The target is a DUF6922 domain-containing protein from Saprospirales, possibly a single domain of it: MTAKQQVPSIRRHLLWEYNWDDIDFSRLATVVIERVIERGNADEWQEIVNFYGIDKILAVANKSTRLDKKHKKFTPLYLQSGFIHDPQRSGHYPS

The starting binder is a nanobody (VHH) of 113 residues: QVQLQESGGGLVQPGGSLRLSCAASGTLDDNSWMGWYRQAPGKERELVASILEEKFFLYAESVEGRFTISRDNVKNTLYLQMNSLKPEDTAMYYCRDGPNDSWGQGTQVTVSS

A model of the two together, with the target as the first chain:
């Protein structure tokens, strides 16, 4: 029950160089966020929003020396687009 | 105000292809995300694909590699090319413009042998 709420559900191959059982997603936040921004699918984007929050993702993208300009540009636009549900904001999809 | 109209749905055999179109009337923001959602009977509406400008794309895992989203800002039209269709893809497909929170009326896709 509680373990499922504490880890994002993302494909293991995004973190291929890490031992999956040893991953601390809180401490590895920068790497996880960058990999989902670069290679993640829409479900994985939602997973990291649920786990890290929009502000953390924006901070990582802004400070990243590994993300290219295109990824840095689209990240804030996607997070504010309405396609991502922010669980700390009770978003309601339109009727 | 933006109005959206989907077309291109239909009945197709498994493995077949369809191209959906979404025509927008009104002004679209070039820096806005647009996308496709689908809703199968008895299920919640789910995101299928989204696009920013004509070059940034995100796909649901279930359609990745089979569907391609594209957008023609001159024609104000959003497209979804659906290849290798499966019965699981059967749903009503809706176009969405994120910034205006606008939805189309939907177009039905039915994949049946």
């Amino acid at each position: 029950m509680t373990a499922k709420q504490q880890v994002p559900s993302i494909r293991r191959h995004l973190l291929w160089e890490y031992n999956w059982d040893d991953i601390d997603f809180s401490r590895l936040a920068t790497v996880v966020i960058e990999r989902v921004i670069e290679r993640g699918n829409a479900d994985e984007w939602q997973e990291i929003v649920n786990f890290y929050g929009i502000d953390k993702i924006l901070a990582v993208a802004n400070k990243s020396t590994r993300l290219d300009k295109k990824h840095k540009k689209f990240t804030p636009l996607y997070l504010q687009s309405g396609f991502i549900h922010d669980p700390q904001r009770s978003g309601h999809y339109p009727s | 105000q933006v109005q959206l109209q989907e077309s291109g749905g239909g009945l197709v055999q498994p493995g077949g292809s369809l191209r959906l179109s979404c025509a927008a009337s009104g002004t679209l923001d070039d820096n806005s995300w647009m996308g496709w959602y689908r809703q199968a009977p008895g299920k919640e509406r789910e995101l299928v694909a989204s696009i920013l400008e004509e070059k940034f794309f995100l796909y649901a895992e279930s359609v990745e590699g089979r569907f391609t989203i594209s957008r023609d800002n001159v024609k104000n039209t959003l497209y979804l090319q659906m290849n290798s269709l499966k019965p699981e893809d059967t749903a009503m497909y809706y176009c969405r413009d994120g910034p205006n929170d606008s939805w189309g009326q939907g177009t039905q896709v039915t994949v049946s042998s």

The target site includes helical residues Ala42, Asp43 and Trp45, and a second helical stretch with Lys70, His71, Lys73, Phe74, Leu77 and Tyr78. Loops supply Arg11, Gly40, Asn41, Ser81, Gly82 and Phe83. Numbering is sequential along each chain and follows no antibody scheme.

Every structure and outcome here is predicted from modeled complexes, not measured. Each trial mutates the parent sequence, meaning the best design so far, and is compared with it. The first parent is the starting binder, which the model cannot place reliably on the target.

## Trial 1: K55Y

Bearing the K55Y substitution, the binder is predicted to bind with about the same strength. An aromatic ring replaces a flexible positive side chain in CDR2, but neither version has a dependable pose to interpret. The parent keeps Lys55.

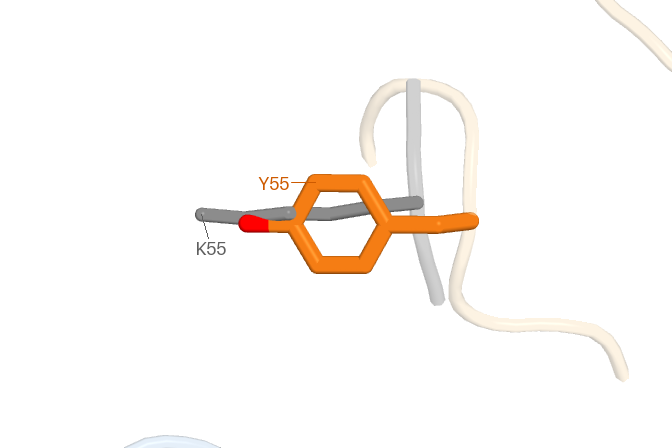
K55Y, with no target residue near enough to draw; close-ups show old side chains in gray, new ones in orange and target residues in blue. Here and below, any dashes link polar atoms that lie close in one sampled model; the description keeps to bonds found in a majority of the models.

## Trial 2: W33F, R96Q and G98R

W33F, R96Q and G98R, applied together, yield a looser binder in the prediction. They shrink a CDR1 aromatic and shift a positive charge along CDR3. The pose remains uncertain, and no single mutation can be blamed. All are dropped.

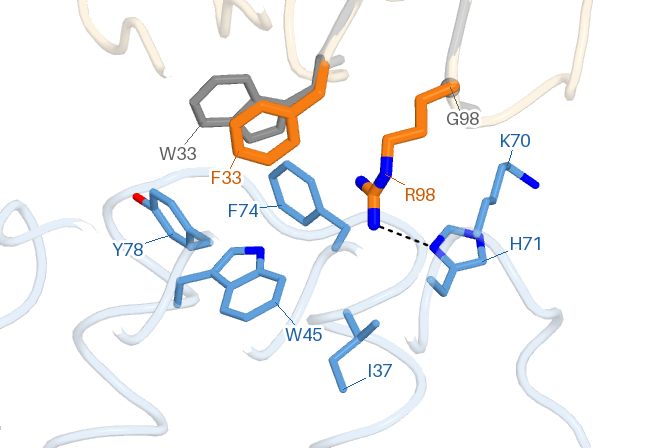
W33F and G98R, with the old binder laid onto the new pose, near target Ile37, Trp45, Lys70, His71, Phe74 and Tyr78.

## Trial 3: L58Y

Per the model, binding after L58Y moves downward relative to the parent sequence. Tyrosine adds bulk and a hydroxyl to CDR2, but without a reliable complex there are no contacts to explain the decline. Leu58 stays.

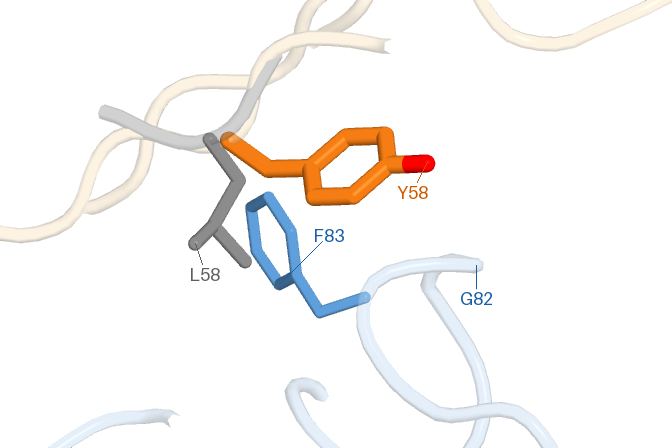
L58Y, with the old binder laid onto the new pose, near target Gly82 and Phe83.

## Trial 4: L52P

With L52P, the binder is expected to bind less strongly. Proline restricts the backbone and removes an amide hydrogen, which might disturb CDR2, although the unsettled pose leaves this a guess. Leu52 stays.

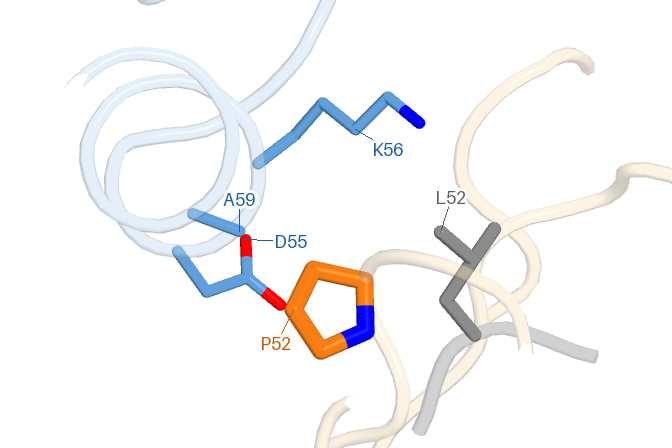
L52P, with the old binder laid onto the new pose, near target Asp55, Lys56 and Ala59.

## Trial 5: G98N

G98N yields a binder predicted to be looser. Glycine allows backbone shapes that other residues adopt less easily, and CDR3 may need that freedom. Neither version docks convincingly, and the mutation is discarded.

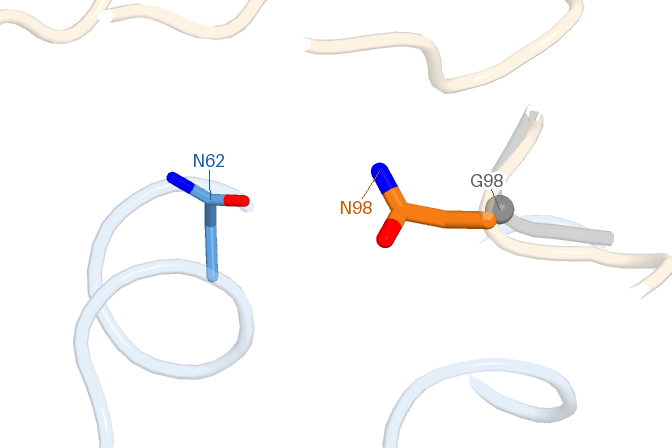
G98N, with the old binder laid onto the new pose, near target Asn62.

## Trial 6: W33I

Modeled binding after W33I moves upward, and the binder now has a well-defined pose. In CDR1, Ile33 packs against target Leu77, Tyr78 and Phe83. A compact, branched hydrocarbon suits these nonpolar neighbors, whereas the large tryptophan ring may have kept the surfaces from meeting. W33I enters the parent sequence.

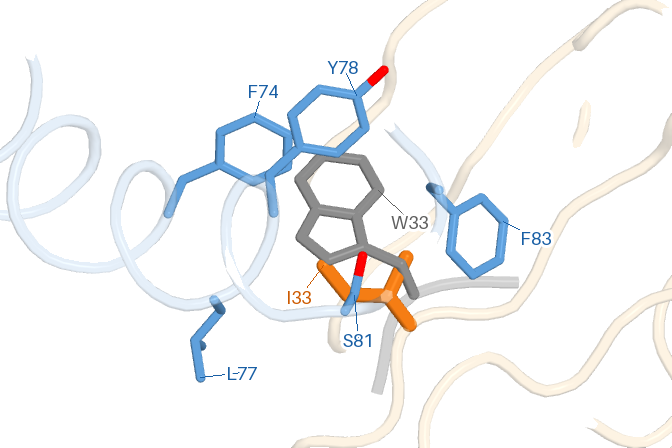
W33I among target Phe74, Leu77, Tyr78, Ser81 and Phe83.

## Trial 7: L58Y

Bearing L58Y on this new background, the binder is predicted to bind far less strongly. In the parent, Leu58 lies against target Asn41, Ala42, Trp45, Phe74 and Tyr78, bridging the two helical stretches. With tyrosine the pose becomes unreliable, plausibly because the long, rigid side chain does not fit between them. Leu58 is retained.

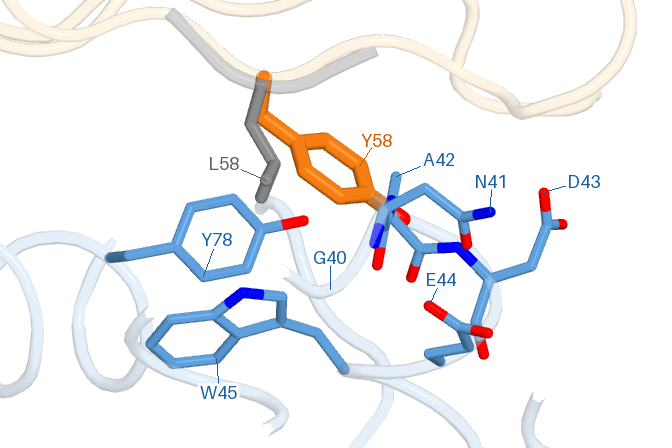
L58Y, with the variant laid onto the earlier pose, near target Asn41, Ala42, Trp45 and Tyr78.

## Trial 8: L58S

L58S, applied to the same parent, yields a far looser binder in the model. No dependable pose survives. Small, polar serine probably cannot replace the leucine's packing against the rings of target Trp45, Phe74 and Tyr78. The parent is unchanged.

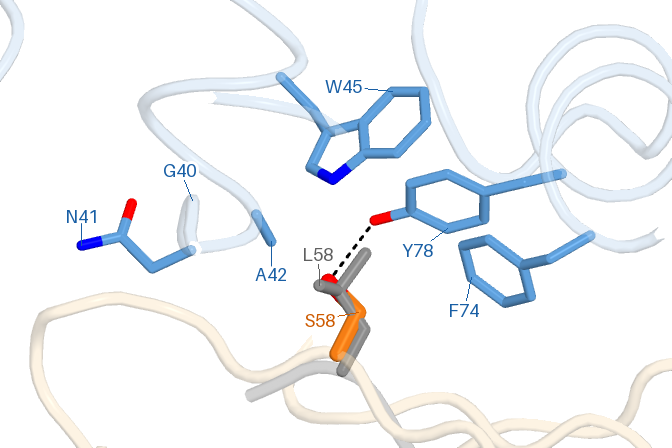
L58S beside target Asn41, Ala42, Trp45, Phe74 and Tyr78.

## Trial 9: G98L

Per the model, binding after G98L falls sharply. The binder's Gly98 only grazes target Ser81 and Phe83, yet leucine here leaves the docking uncertain. As with asparagine, the added side chain may crowd its surroundings or restrict CDR3. Gly98 stays.

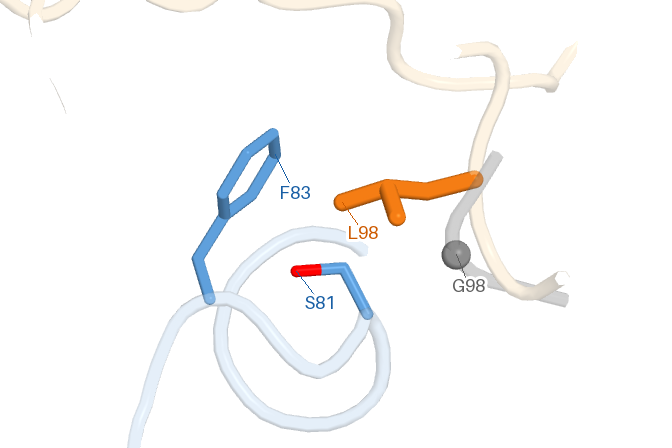
G98L beside target Ser81 and Phe83.

## Trial 10: I33Y

Carrying I33Y, the binder is expected to bind less strongly. The isoleucine's fit against target Leu77, Tyr78 and Phe83 gives way to an uncertain pose. Like the original tryptophan, tyrosine may be too bulky here. Ile33 is kept.

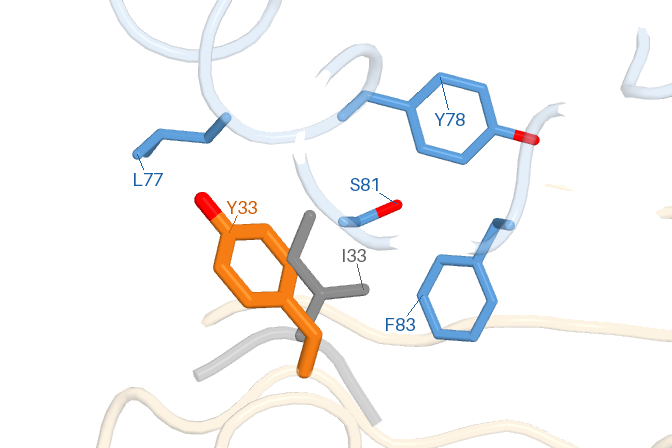
I33Y beside target Leu77, Tyr78, Ser81 and Phe83.

## Trial 11: I33F

I33F yields a looser predicted binder, again without a reliable pose. Phenylalanine lacks tyrosine's hydroxyl, so polarity alone is unlikely to explain the previous result. The size or flat shape of an aromatic ring is the likelier problem beside target Leu77, Tyr78 and Phe83. Ile33 stays.

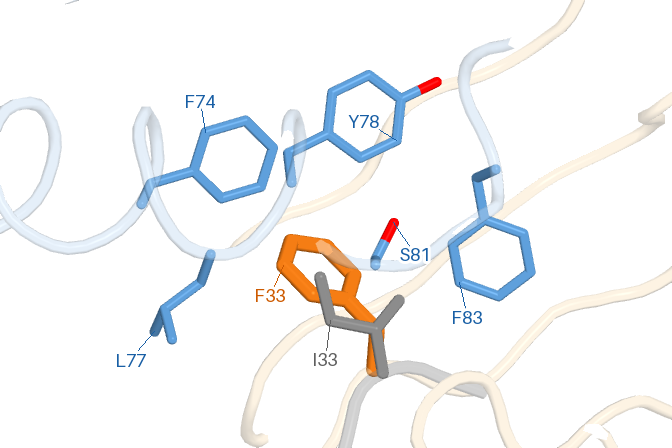
I33F among target Phe74, Leu77, Tyr78, Ser81 and Phe83.

## Trial 12: F56S

Computed binding after F56S moves far downward. In the parent, Phe56 of CDR2 rests on target Phe74, and with serine the model no longer places the binder confidently. This suggests that ring-against-ring packing is an important anchor. Phe56 is retained.

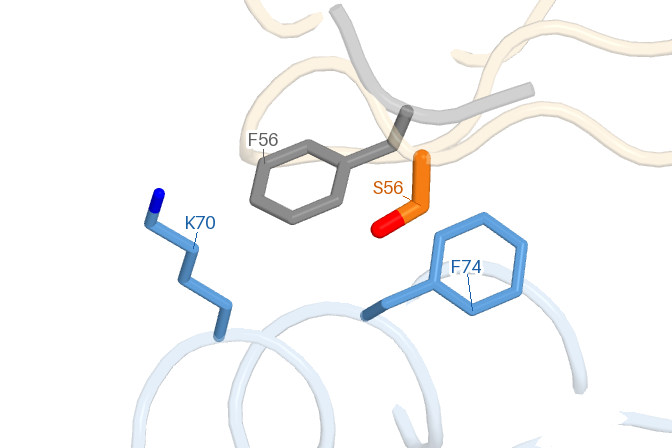
F56S, with the variant laid onto the earlier pose, near target Lys70 and Phe74.

## Trial 13: L58A

Bearing L58A, the binder is predicted to bind much less strongly, and its pose becomes uncertain. Alanine is nonpolar but probably too short to fill the space beside target Trp45, Phe74 and Tyr78. Taken with tyrosine and serine, this points to a need for leucine's size and shape. The parent stands.

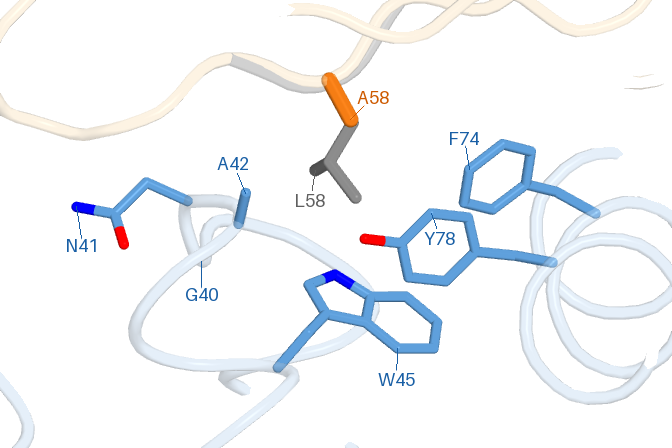
L58A, with the variant laid onto the earlier pose, near target Ala42, Trp45, Phe74 and Tyr78.

## Trial 14: I33D

I33D yields a far looser binder in the prediction, with no settled pose. Aspartate avoids aromatic bulk but would put a charge against target Leu77, Tyr78 and Phe83, where shedding water is costly. Position 33 appears to need both moderate size and nonpolar character, so isoleucine remains.

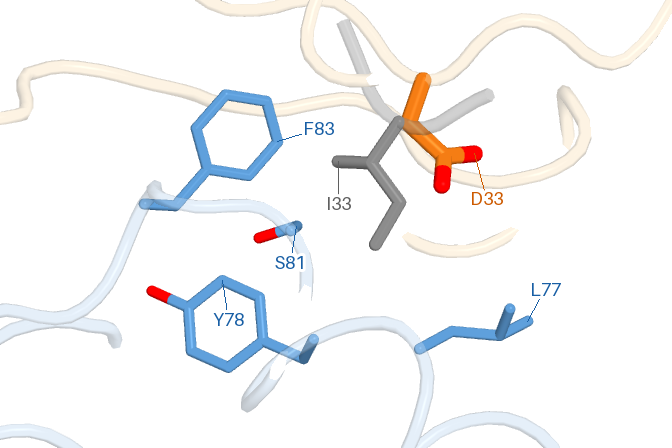
I33D beside target Leu77, Tyr78, Ser81 and Phe83.

## Trial 15: G35Y

Per the model, binding after G35Y moves downward. Gly35 in CDR1 makes only slight contact with target Phe83, and tyrosine leaves the binder without a trustworthy pose. The glycine may provide room that the target's ring needs. It is kept.

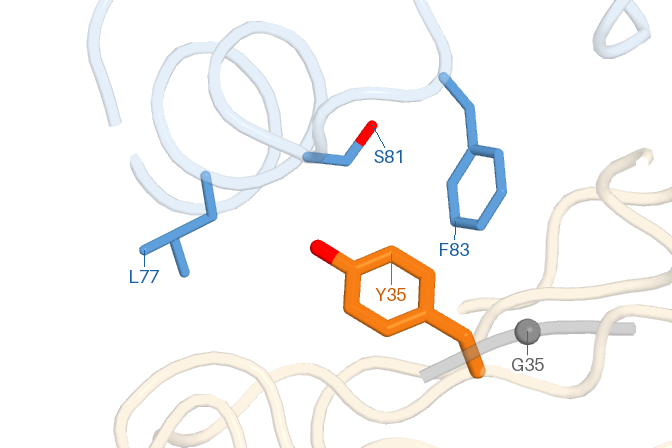
G35Y beside target Leu77, Ser81 and Phe83.

## Trial 16: K55Y

With K55Y added to the Ile33 parent, the binder is predicted to bind more strongly. Lys55 has no persistent target contact, whereas Tyr55 packs against target Lys70. A ring can lie along a lysine's hydrocarbon stem, and the swap also removes a positive charge near it. Elsewhere, binder Glu64 gains a salt bridge to target Arg11, while binder Tyr37 loses a hydrogen bond to the target's Phe83 backbone.

K55Y is carried forward. Its neutral result in trial 1 suggests that it helps only once the binder is seated.

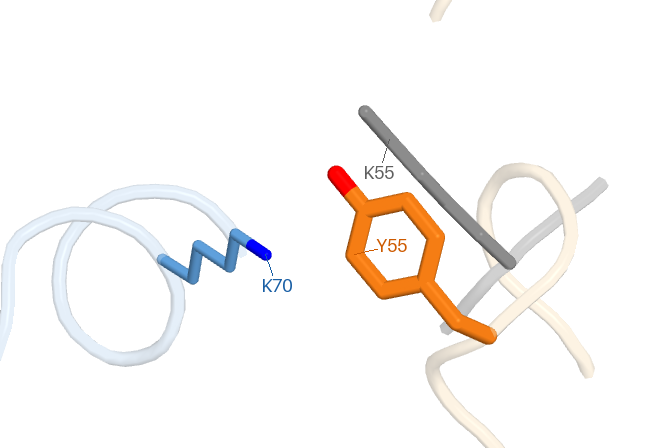
K55Y beside target Lys70.

## Trial 17: E53D

E53D yields a far tighter binder in the model. Glu53 in CDR2 forms a salt bridge with target Lys73, while the shorter Asp53 has no lasting target contact. Binder Ile33 gains packing against target Ser81, but the binder also loses Asn31's hydrogen bond to Lys73, Leu52's contact with Leu77 and Tyr55's contact with Lys70.

These contacts do not explain so large a gain. Aspartate may favor a better loop shape, but that is conjecture. E53D joins the parent sequence.

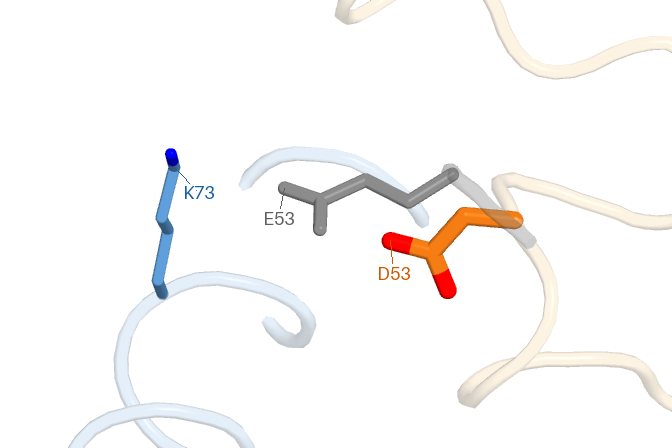
E53D beside target Lys73.

## Trial 18: L28I, L52F and F56Y

Predicted binding after L28I, L52F and F56Y moves far downward. Position 28 in CDR1 has no stable target contact before or after. In CDR2, Leu52 touches target Phe74, while Phe52 also reaches Lys73 and Leu77. Tyr56 keeps the phenylalanine's packing against target Lys70, His71 and Phe74, and adds a hydrogen bond to the target's Ile37 backbone.

Elsewhere, binder Ile33 trades target Ser81 for Phe74, binder Arg96 gains a hydrogen bond to the Ser81 backbone, and binder Leu58 loses target Ala42. The larger side chains may shift the fit, but the contacts give no clear cause and no mutation is isolated. All are dropped, a reminder that added contacts need not improve a design.

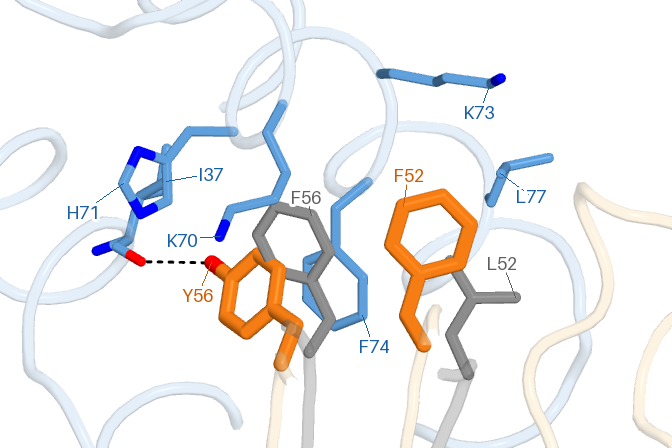
F56Y and L52F near target Ile37, Lys70, His71, Lys73, Phe74 and Leu77.

## Trial 19: N31D, Y59F and R96V

Bearing N31D, Y59F and R96V, the binder is predicted to bind more strongly. In CDR1, Asp31 keeps the asparagine's contact with target Leu77 and adds a salt bridge to Lys73. In CDR2, Phe59 preserves a backbone-to-backbone hydrogen bond with target Ala42, which needs no tyrosine hydroxyl. In CDR3, Val96 gives up the arginine's packing and hydrogen bond with target Gly82 but still rests on Phe83. Binder Ile33 also gains contact with target Phe74.

The charge pair and the nonpolar valine are both plausible contributors, though their effects cannot be separated. All three mutations are kept.

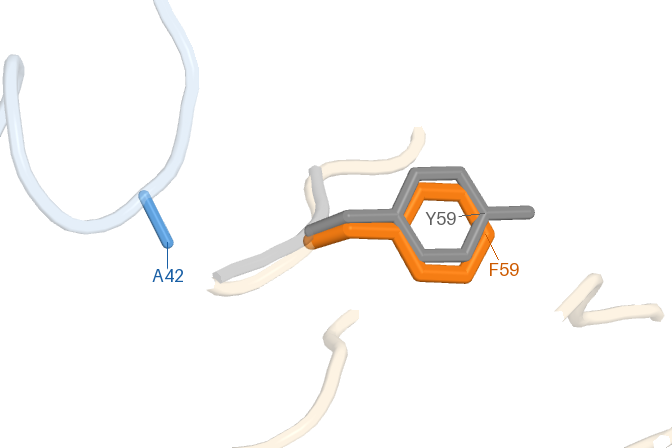
Y59F beside target Ala42.

## The resulting design

The best design overall carries N31D, W33I, E53D, K55Y, Y59F and R96V. It has a confidently modeled interface and is predicted to bind far better than the starting binder.

Its sequence is: QVQLQESGGGLVQPGGSLRLSCAASGTLDDDSIMGWYRQAPGKERELVASILDEYFFLFAESVEGRFTISRDNVKNTLYLQMNSLKPEDTAMYYCVDGPNDSWGQGTQVTVSS

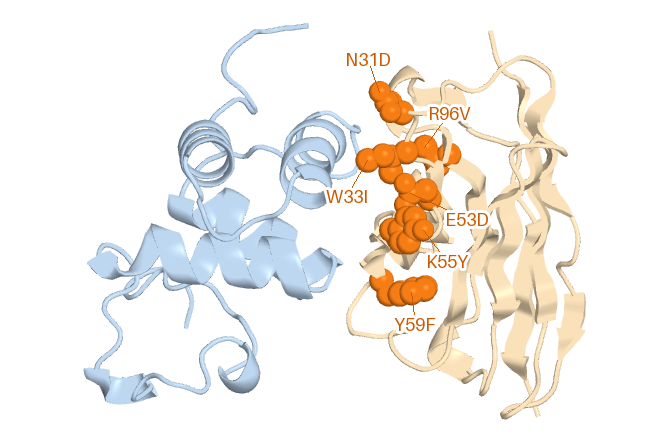
The final complex, with the target pale blue, the binder pale orange and side chains that differ from the start as orange spheres.

## What this target wants

The predictions favor a closely fitted nonpolar core. Binder position 33 does best with isoleucine, against target Phe74, Leu77, Tyr78, Ser81 and Phe83. Position 58 favors leucine, against Ala42, Trp45, Phe74 and Tyr78. Phe56 supplies a ring against target Lys70, His71 and Phe74, with Leu52 packing nearby on Phe74 and Leu77. Binder Tyr37, Leu47, Ser50 and Val96 surround target Phe83.

Polar contacts complete the modeled interface. Binder Asp31 pairs with target Lys73, the Phe59 backbone bonds to Ala42, and Glu64 hydrogen-bonds to Asn41. Binder Glu61 makes a backbone hydrogen bond with target Asp43, although their like charges lie close together. Asp53 and Tyr55 are favored too, despite having no steady contact in the final complex.

The predictions argue against aromatics or aspartate at 33, tyrosine or small residues at 58, serine at 56, proline at 52, and the tested replacements for Gly35 and Gly98. Above all, they favor nonpolar side chains sized to their space, with charges placed beside a complementary partner.